Redesigning a nanobody against a DUF2190 family protein

The target is a DUF2190 family protein from Desulfovibrionaceae.

Target sequence: MAQNHICKGKVLDWTNGTGSDVLSGQAVVVGSIFAVALGDIADGESGVLSISEVYALPKAAEALTQGAKVYWDVDGDPKNGVVGSGALTATALNNVYTGVVMNAAVADAETVNVKINA

Starting nanobody, numbered sequentially along the chain: QVQLQESGGGLVQAGGSLRLSCAASGTDLSIAPAGWYRQAPGKERELVAGISPSDRTNYADSVKSRFTISRDNAKNTVYLQMNSLKPEDTAVYYCAAVLSLYTPGFYWGQGTQVTVSS

This is the structural model for those sequences.
């Protein structure tokens, strides 16, 4: 192990300053990091976010191929979800990088498996 | 703390109507996408209807033309008008409102039972 090694880098300690409670499994963006809460984190409290691993996330009505880069569109229209509630898309412009597609998803699929920050 | 309180469920004959209400506190539905999901026993929770802050709406194919979603910003309340009800509409109906910017996921109400008898 290199002398400058600190940790595996799979998690991030984070203080919730969003003004709302964050629930387990909820995505949180920290700067350029797309993270997933590992437990409930009340507003003003500290908790742990996952910054690696594979998660099923809502997607737009478009096909996504294995290995494609995907981006979170905060106003996106998720397949079979509330219009404008946010969705993953292959379109990078004005969207937040999330990770790479682990399994191809057809256009009609509601979610896609994404390895975050890959 | 965000709370979503559903009301208006009950038992109704096929062909009848119900109006569901979702009163929100701790979040502003005029700026948050919101909607209705339902879950029948042994099935996954599915979208029924959604509404965005700009009044875009979407519906599950199975409820199009029969159900109407609307929002009253002054009352911070979302409604689901359900007409021409069918036994297949029997489920627990959940109100959902977007958690925050950059986060997939919702605050959820406790649910209200809708039972449609033939």
């Amino acid at each position: 192990m290199a002398q400058n090694h600190i940790c595996k880098g799979k998690v991030l300690d984070w203080t919730n300053g969003t003004g709302s409670d964050v629930l387990s499994g909820q995505a949180v963006v920290v700067g350029s990091i797309f993270a997933v809460a590992l437990g409930d984190i009340a507003d003003g409290e500290s908790g742990v976010l996952s910054i690696s691993e594979v998660y099923a996330l809502p997607k737009a009505a478009e096909a996504l191929t294995q290995g494609a880069k995907v981006y979170w569109d905060v106003d996106g229209d998720p397949k079979n979800g509330v219009v404008g509630s946010g969705a993953l898309t292959a379109t990078a412009l004005n969207n937040v990088y999330t990770g790479v597609v682990m399994n191809a998803a057809v256009a009609d699929a509601e979610t896609v498996n994404v390895k975050i920050n890959a | 703390q965000v709370q979503l309180q559903e009301s208006g469920g009950g038992l109704v004959q096929a062909g009848g109507s119900l109006r569901l209400s979702c009163a929100a506190s701790g979040t502003d539905l005029s700026i948050a996408p919101a909607g209705w999901y339902r879950q029948a026993p042994g099935k996954e929770r599915e979208l029924v209807a959604g509404i965005s802050p700009s009044d875009r709406t979407n519906y599950a194919d199975s409820v199009k033309s029969r159900f109407t979603i609307s929002r009253d910003n002054a009352k911070n309340t979302v409604y689901l008008q359900m007409n021409s009800l069918k036994p297949e509409d029997t489920a627990v109906y959940y109100c959902a409102a977007v958690l925050s910017l950059y986060t997939p996921g919702f605050y959820w109400g406790q649910g209200t039972q809708v039972t449609v008898s033939s």

Every structure and binding outcome here is a computer prediction, not a measurement.

What do G35→N + I51→S + T103→V do to the starting design? G35 in CDR1 and I51 in CDR2 graze target V82, while T103 in CDR3 rests against target Q26, A27 and V28.

Prediction: The modelled interface deteriorates sharply, and no reliable binding pose emerges. Asparagine may crowd a spot where glycine needs no side-chain room, though any of the replacements could be responsible.

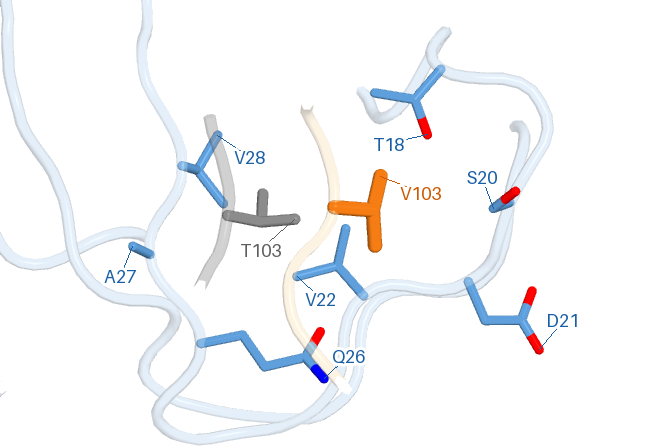
T103→V near target Q26, A27 and V28, with the old side chain gray, the new one orange and target residues blue. Throughout, dashed lines are the polar contacts of just the one model drawn; the text counts only contacts that most of the models share.

How does the starting design take P33→L + R56→Y + Y102→F? P33 lies against target G84 and S85, R56 forms a salt bridge with target D77, and Y102 contacts target V74.

Prediction: It ranks far worse, with no dependable placement on the target. Tyrosine cannot replace arginine's positive charge, so losing the salt bridge is one plausible cause.

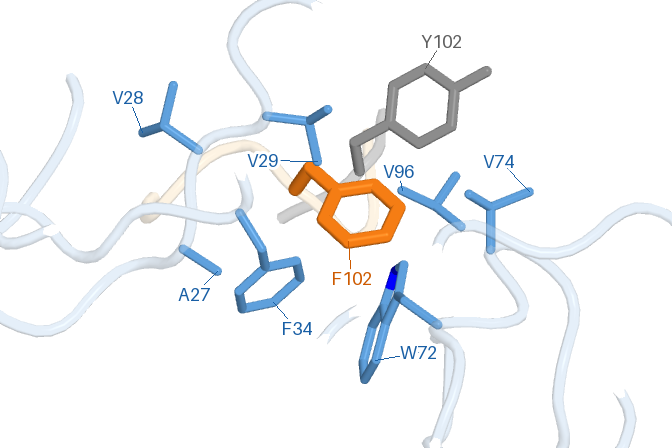
Y102→F overlaid on the earlier pose, near target V29, W72 and V74.

What about T57→Q + Y102→I + Y107→L? T57 skims target V83, Y102 leans on target V74, and Y107 brushes target S20 and D21.

Prediction: The ranking is essentially unchanged, and the starting design stays. Q57 still skims target V83, I102 only grazes target V29, and L107 makes no lasting contact. Neither tyrosine seems essential at this stage.

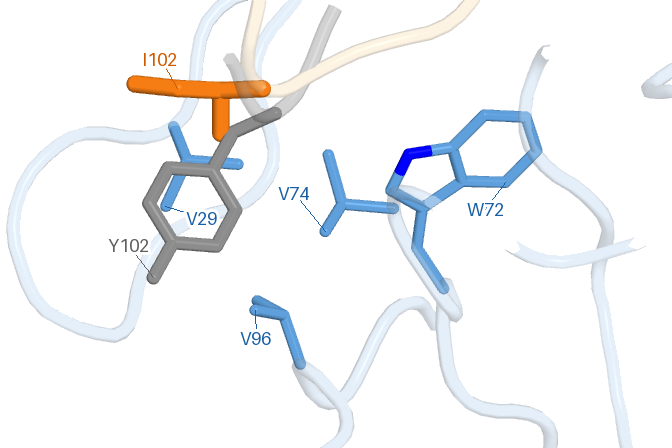
Y102→I with target V29, W72 and V74.

What happens with G50→R + T103→H? G50 in CDR2 lightly touches target V82 and V83, and T103 sits on target Q26 through V28.

Prediction: The pair is expected to hurt badly, leaving the pose uncertain. Both side chains grow, and a long, charged arginine seems poorly suited to a spot beside two valines.

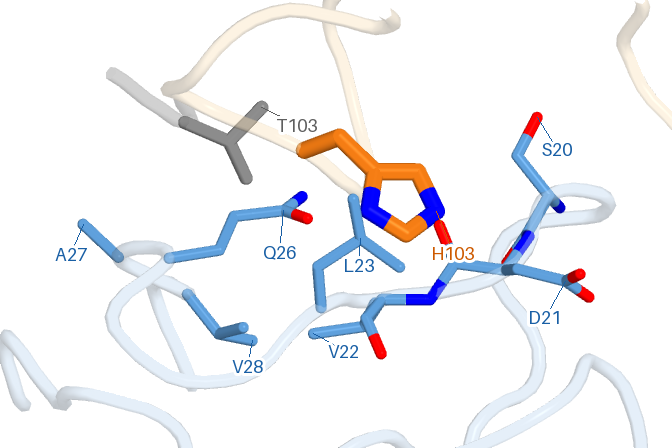
T103→H overlaid on the earlier pose, near target Q26, A27 and V28.

How do A34→L + G35→N fare? Both original CDR1 residues are tiny and only just reach target V82.

Prediction: They are predicted to destabilize the complex severely, and no convincing pose is found. Both variants carrying N35 have fared this way, which suggests limited room there, although that replacement is never tested alone.

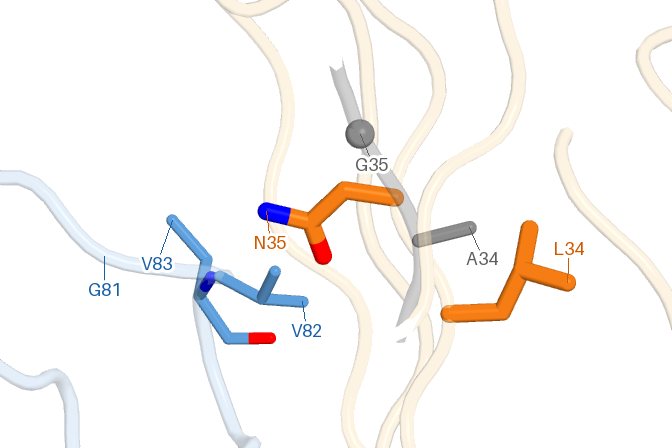
A34→L and G35→N beside target G81, V82 and V83.

What comes of L101→I + Y107→F in CDR3? L101 has a glancing contact with target V74, as Y107 does with target S20 and D21.

Prediction: Predicted affinity holds about level, so neither is kept. I101 settles against target V74, F107 brushes target D21 and Q26, and Y102 gains a backbone hydrogen bond with target V29. P104 loses contact with target P58, perhaps offsetting those gains.

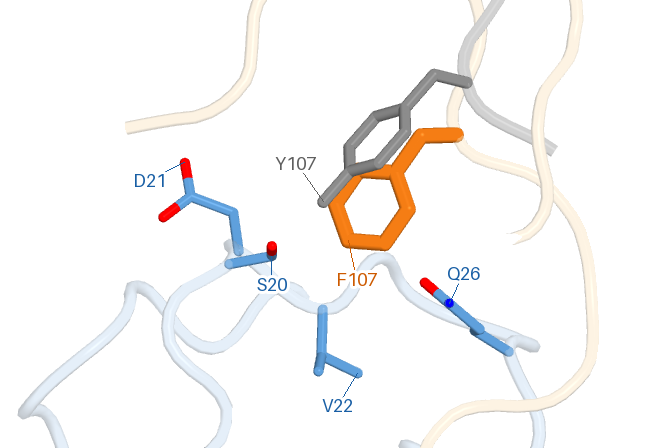
Y107→F with target S20, D21 and Q26.

What follows from A32→H + V98→Q + P104→A? A32 has no lasting target contact, V98 touches target S85, and P104 nestles among target A27, F34, P58 and W72.

Prediction: The modelled interface improves, making this the best design so far. Q98 hydrogen-bonds to the backbone of target S85. A104 keeps target A27 and W72 and forms a backbone hydrogen bond with A27, plausibly because alanine has the amide hydrogen that proline lacks. H32 stays clear of the target. The new bonds may outweigh the loss of one from framework Y37 to target V82.

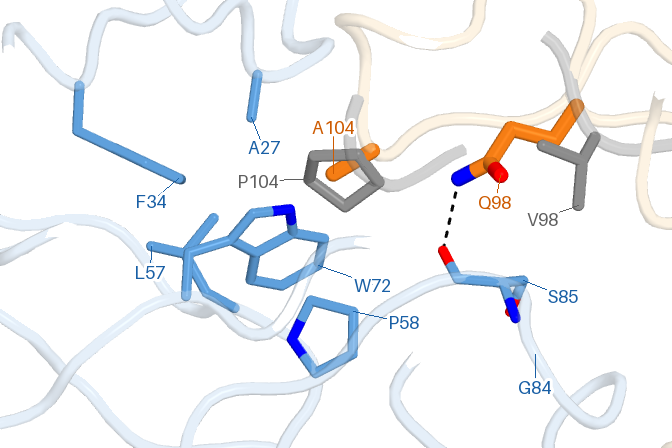
P104→A and V98→Q with target A27, W72 and S85.

Building on that design, what do G50→T + L99→F + Y102→S do? G50 borders target V82 and V83, while the backbones of L99 and Y102 hydrogen-bond to target S20 and V29, respectively.

Prediction: The variant ranks far worse and is dropped, with no trustworthy pose. Both variants enlarging G50 have now lost their pose, hinting at crowding, though the CDR3 replacements could also contribute.

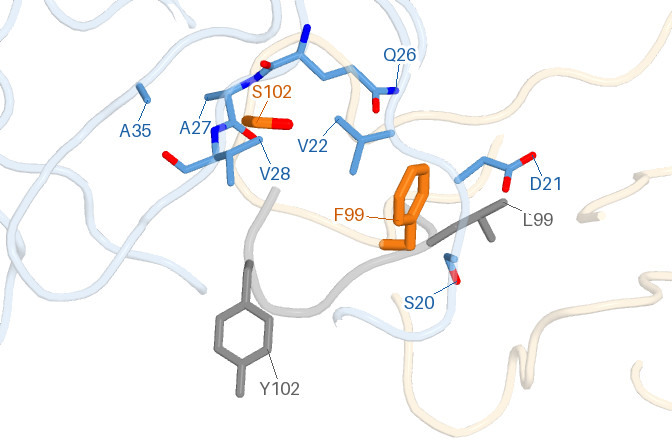
Y102→S and L99→F overlaid on the earlier pose, near target S20, Q26 and V28.

Where do L101→R + T103→V lead? L101 grazes target V74, and T103 now sits only loosely against target V22, A27 and V28.

Prediction: Predicted affinity increases, and both are carried forward. R101 lies against target V74, V103 fits against target T18, V22 and Q26, and Y37 recovers its hydrogen bond. Swapping threonine's hydroxyl for a methyl may suit this partly nonpolar patch. The first round's setback therefore probably came from the accompanying replacements or the different surrounding loop.

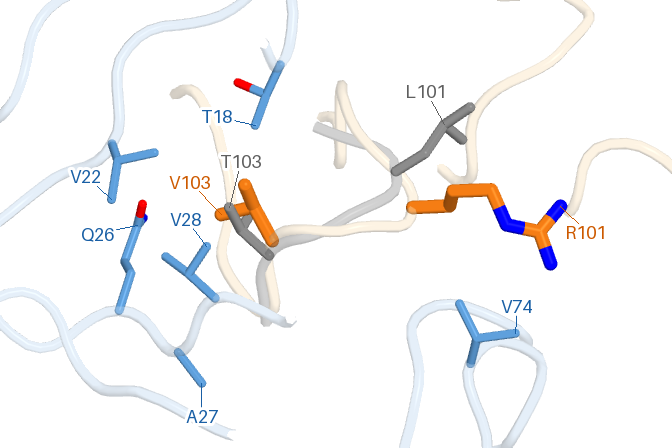
T103→V and L101→R with target T18, V22, Q26 and V74.

What is the effect of P33→A + L99→M + S100→N? P33 covers target G84 and S85, L99 touches target S20, and S100 skims target T18 and S20.

Prediction: This set is expected to hurt and is not kept. A33 holds only target S85, N100 remains loosely placed, and M99 reaches target V22 and Q26 while its backbone bonds to S20. With gains alongside losses, the contacts offer no clear explanation.

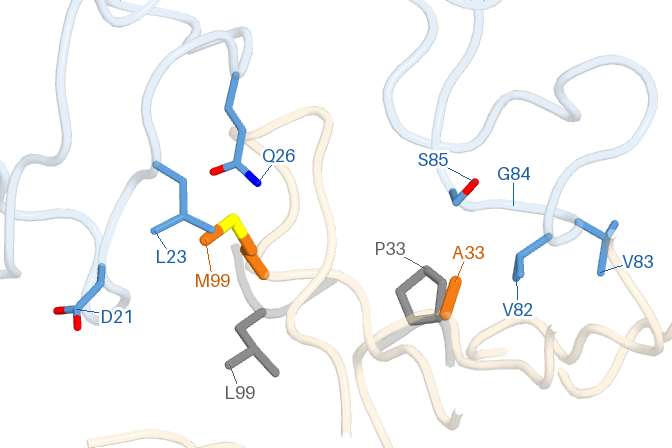
P33→A and L99→M with target Q26, G84 and S85.

How does the complex respond to A34→V + N58→T + L99→S? A34 grazes target V82, N58 in CDR2 hydrogen-bonds to the backbone of target G81 and V83, and L99 rests on target S20.

Prediction: The modelled interface deteriorates greatly. T58 still touches target V83 but makes neither hydrogen bond, probably because threonine lacks the reach of asparagine's amide. V34 and S99 make only faint contact, and Y37 loses its bond to target V82.

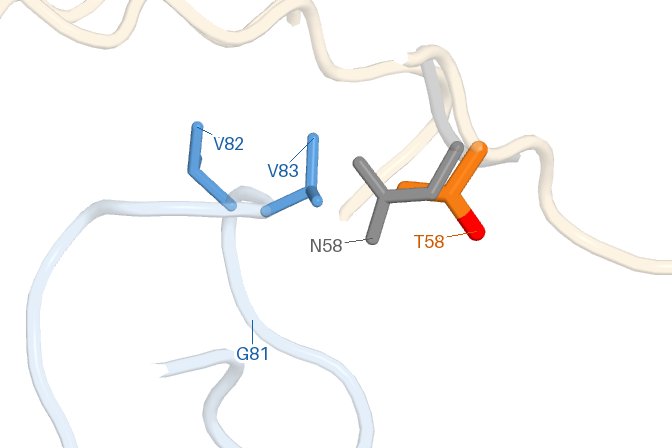
N58→T beside target G81, V82 and V83.

What do S52→G + S100→T bring? S52 in CDR2 presses on target V83, and S100 lies at the edge of target T18 and S20.

Prediction: The pair ranks worse and is set aside. T100 gains contact with target T18, but G52 hardly reaches target V83, and Y37's hydrogen bond disappears. Removing the serine side chain may loosen the fit around the target loop.

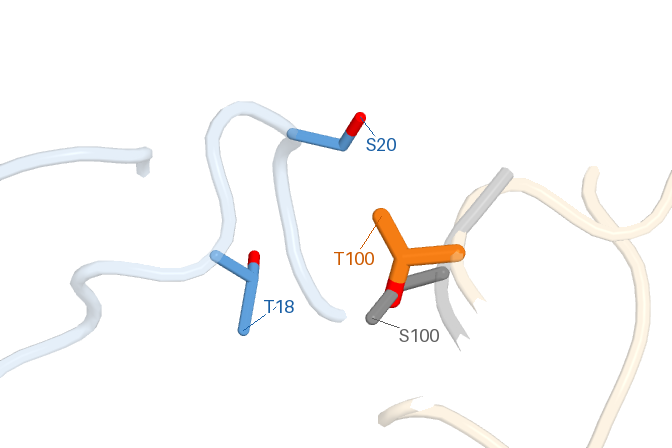
S100→T with target T18 and S20.

And S100→H + F106→Y? S100 is only loosely against target T18 and S20. F106 in CDR3 lies on target V82 and S85, with its backbone bonded to target Q26.

Prediction: These are predicted to stabilize the complex and join the best design so far. H100 rests on target T18. Y106 keeps the ring contacts and hydrogen-bonds to target S85 and the V82 backbone, apparently taking over from Y37, which lets go of V82. Tyrosine likely suits a site offering both nonpolar surface and polar partners. Y102 also settles onto target V29 and V74.

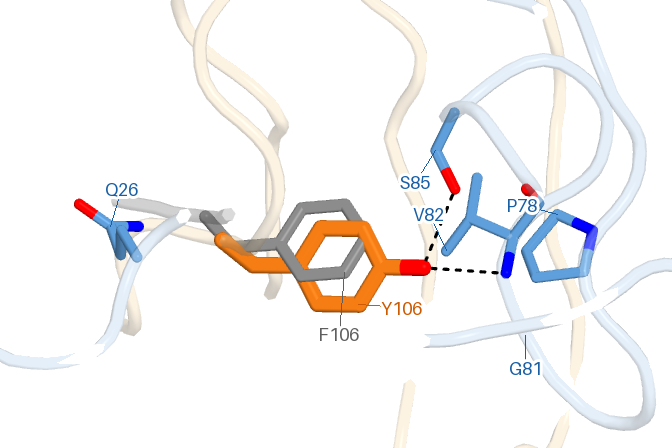
F106→Y with target Q26, V82 and S85.

What happens with Q98→S + H100→S? Q98 hydrogen-bonds to the backbone of target S85, and H100 contacts target T18.

Prediction: Predicted affinity decreases, so Q98 and H100 stay. S98 touches target S85 without the hydrogen bond, and S100 has no lasting contact. Serine seems too short at one or both positions, even though Y107 picks up a bond to target D21.

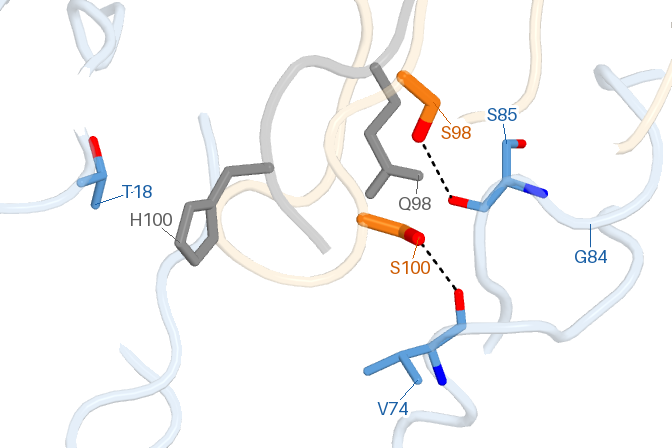
Q98→S and H100→S with target T18, G84 and S85.

How do L29→A + L99→M + Y106→F compare? L29 in CDR1 has no regular target partner, L99 touches target S20, and Y106 hydrogen-bonds to target V82 and S85.

Prediction: They rank worse than the best design so far. A29 stays off the target and M99 only brushes target S20. F106 keeps its ring contacts but cannot make the hydroxyl's hydrogen bonds, a likely cost.

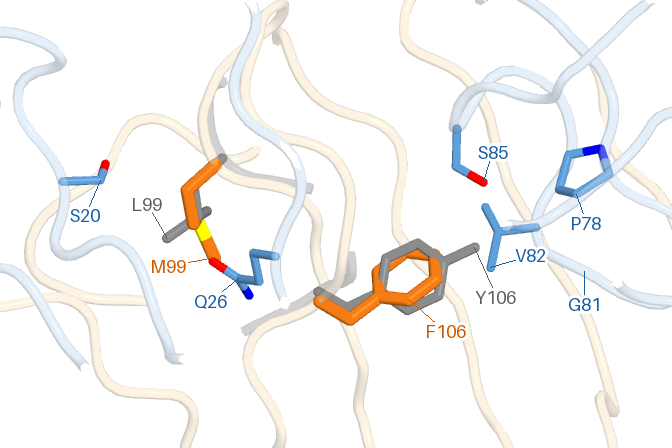
Y106→F and L99→M with target S20, V82 and S85.

What about P33→A + Y106→F? P33 sits against target G84 and S85, next to where Y106 bonds to target V82 and S85.

Prediction: The combination is predicted to destabilize the complex markedly and is discarded. A33 gives up target G84, and F106 again lacks the side-chain hydrogen bonds. Both variants restoring phenylalanine lose ground, which supports a role for the hydroxyl.

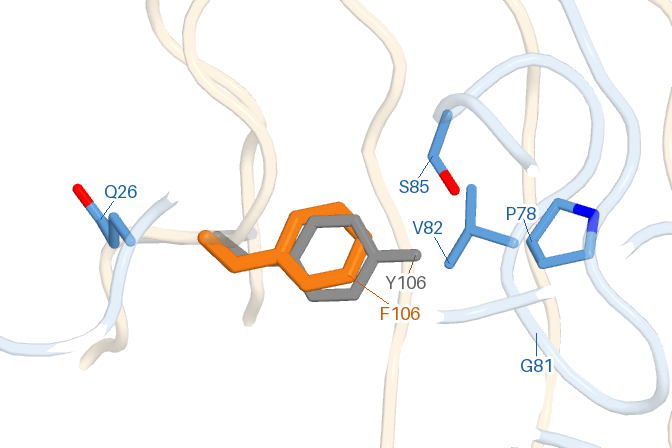
Y106→F with target P78, V82 and S85.

What results from D28→T + P33→A + L99→M? D28 in CDR1 makes no consistent target contact, P33 meets target G84 and S85, and L99 meets target S20.

Prediction: The set is expected to help and becomes the best design so far. T28, A33 and M99 make modest contacts, with target G19, S85 and S20, respectively. The gains appear elsewhere: Q1 and V2 engage target D21, and T27 hydrogen-bonds to the backbone of target G19. Removing a negative charge may let this region approach the acidic D21. Since A33 and M99 also appear in lower-ranked variants, T28 is the likeliest contributor, though it is not isolated.

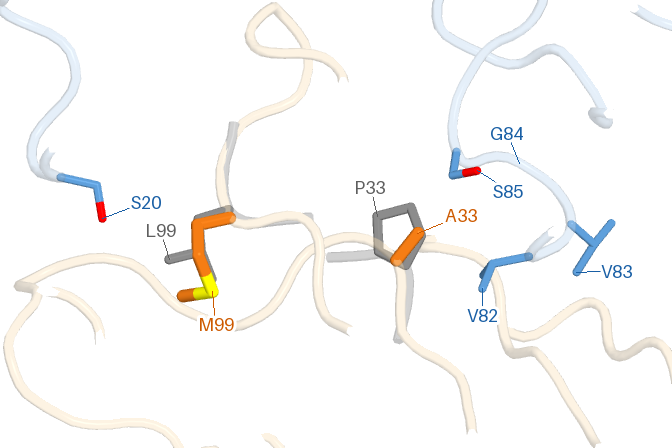
P33→A and L99→M with target S20, G84 and S85.

How does this design handle S52→T + T57→M + G105→D? S52 contacts target V83, T57 grazes it, and G105 in CDR3 skims target Q26.

Prediction: It ranks far worse, and its position on the target becomes uncertain. A branched threonine could crowd target V83, or aspartate could strain CDR3 where glycine allowed flexibility.

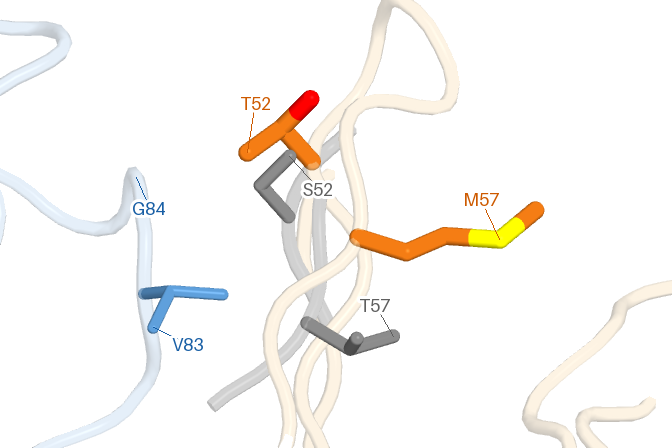
S52→T and T57→M overlaid on the earlier pose, near target V83 and G84.

What do T28→M + I51→M + G105→I change? All three original residues make light contact: T28 with target G19, I51 with target V82 and V83, and G105 with target Q26.

Prediction: Predicted affinity decreases steeply, and none is kept. I105 gains contact and a backbone hydrogen bond with target Q26, while M51 changes little and M28 leaves the target. Q1 and V2 lose target D21, and Y106 loses its bond to target V82. Bulk at position 105 may shift the binder, trading distant contacts for local ones.

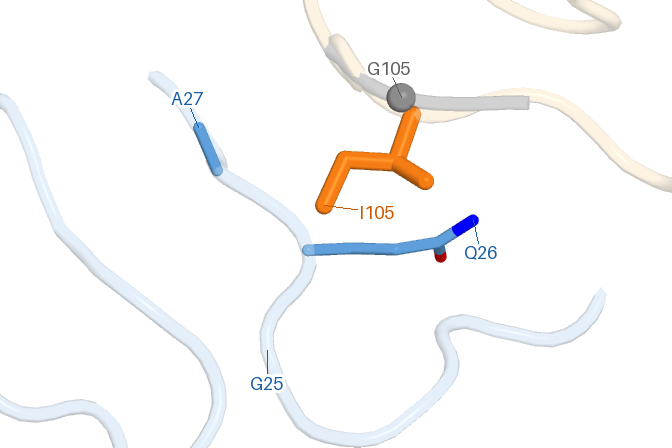
G105→I with target G25, Q26 and A27.

The best design overall carries D28→T + A32→H + P33→A + V98→Q + L99→M + S100→H + L101→R + T103→V + P104→A + F106→Y. It ranks far better than the start, and its interface is predicted with confidence.

Final sequence: QVQLQESGGGLVQAGGSLRLSCAASGTTLSIHAAGWYRQAPGKERELVAGISPSDRTNYADSVKSRFTISRDNAKNTVYLQMNSLKPEDTAVYYCAAQMHRYVAGYYWGQGTQVTVSS

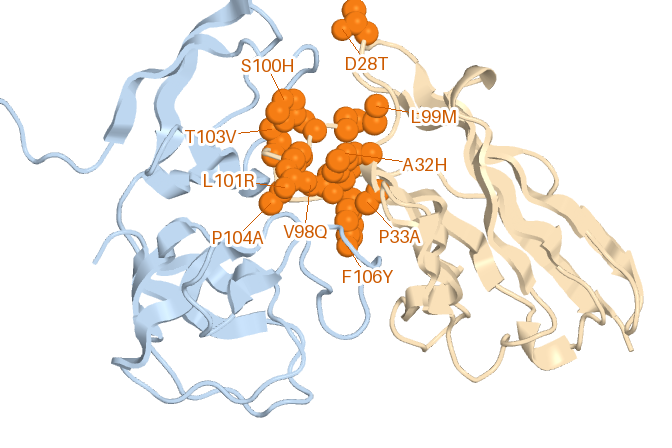
The final complex, with the target pale blue, the binder pale orange and side chains that differ from the start as orange spheres.

So what does this target want? The predictions favor a binder that surrounds the target loop from N80 to S85 with nonpolar contact and well-placed hydrogen bonds. Binder Y37 and L47 supply the nonpolar surface, and a small S52 fits against target V83. The amides of binder N58 and Q98 reach the loop's backbone, while Y106 contributes both a ring and a hydroxyl.

Along the target strand from Q26 to V29, they favor backbone pairing through binder Y102 and A104, with a compact, nonpolar V103 between them. Binder H100 reaches target T18, and in the final model R56 and R101 form salt bridges with target D77 and D75. A neutral residue at binder position 28 accompanies extra contact with target G19 through D21.

The predictions argue against enlarging binder G35, G50 or G105, shortening N58 or Q98, removing the hydroxyl of Y106, and returning proline to position 104. Each of those changes was tested alongside others, so these are tendencies rather than firm rules.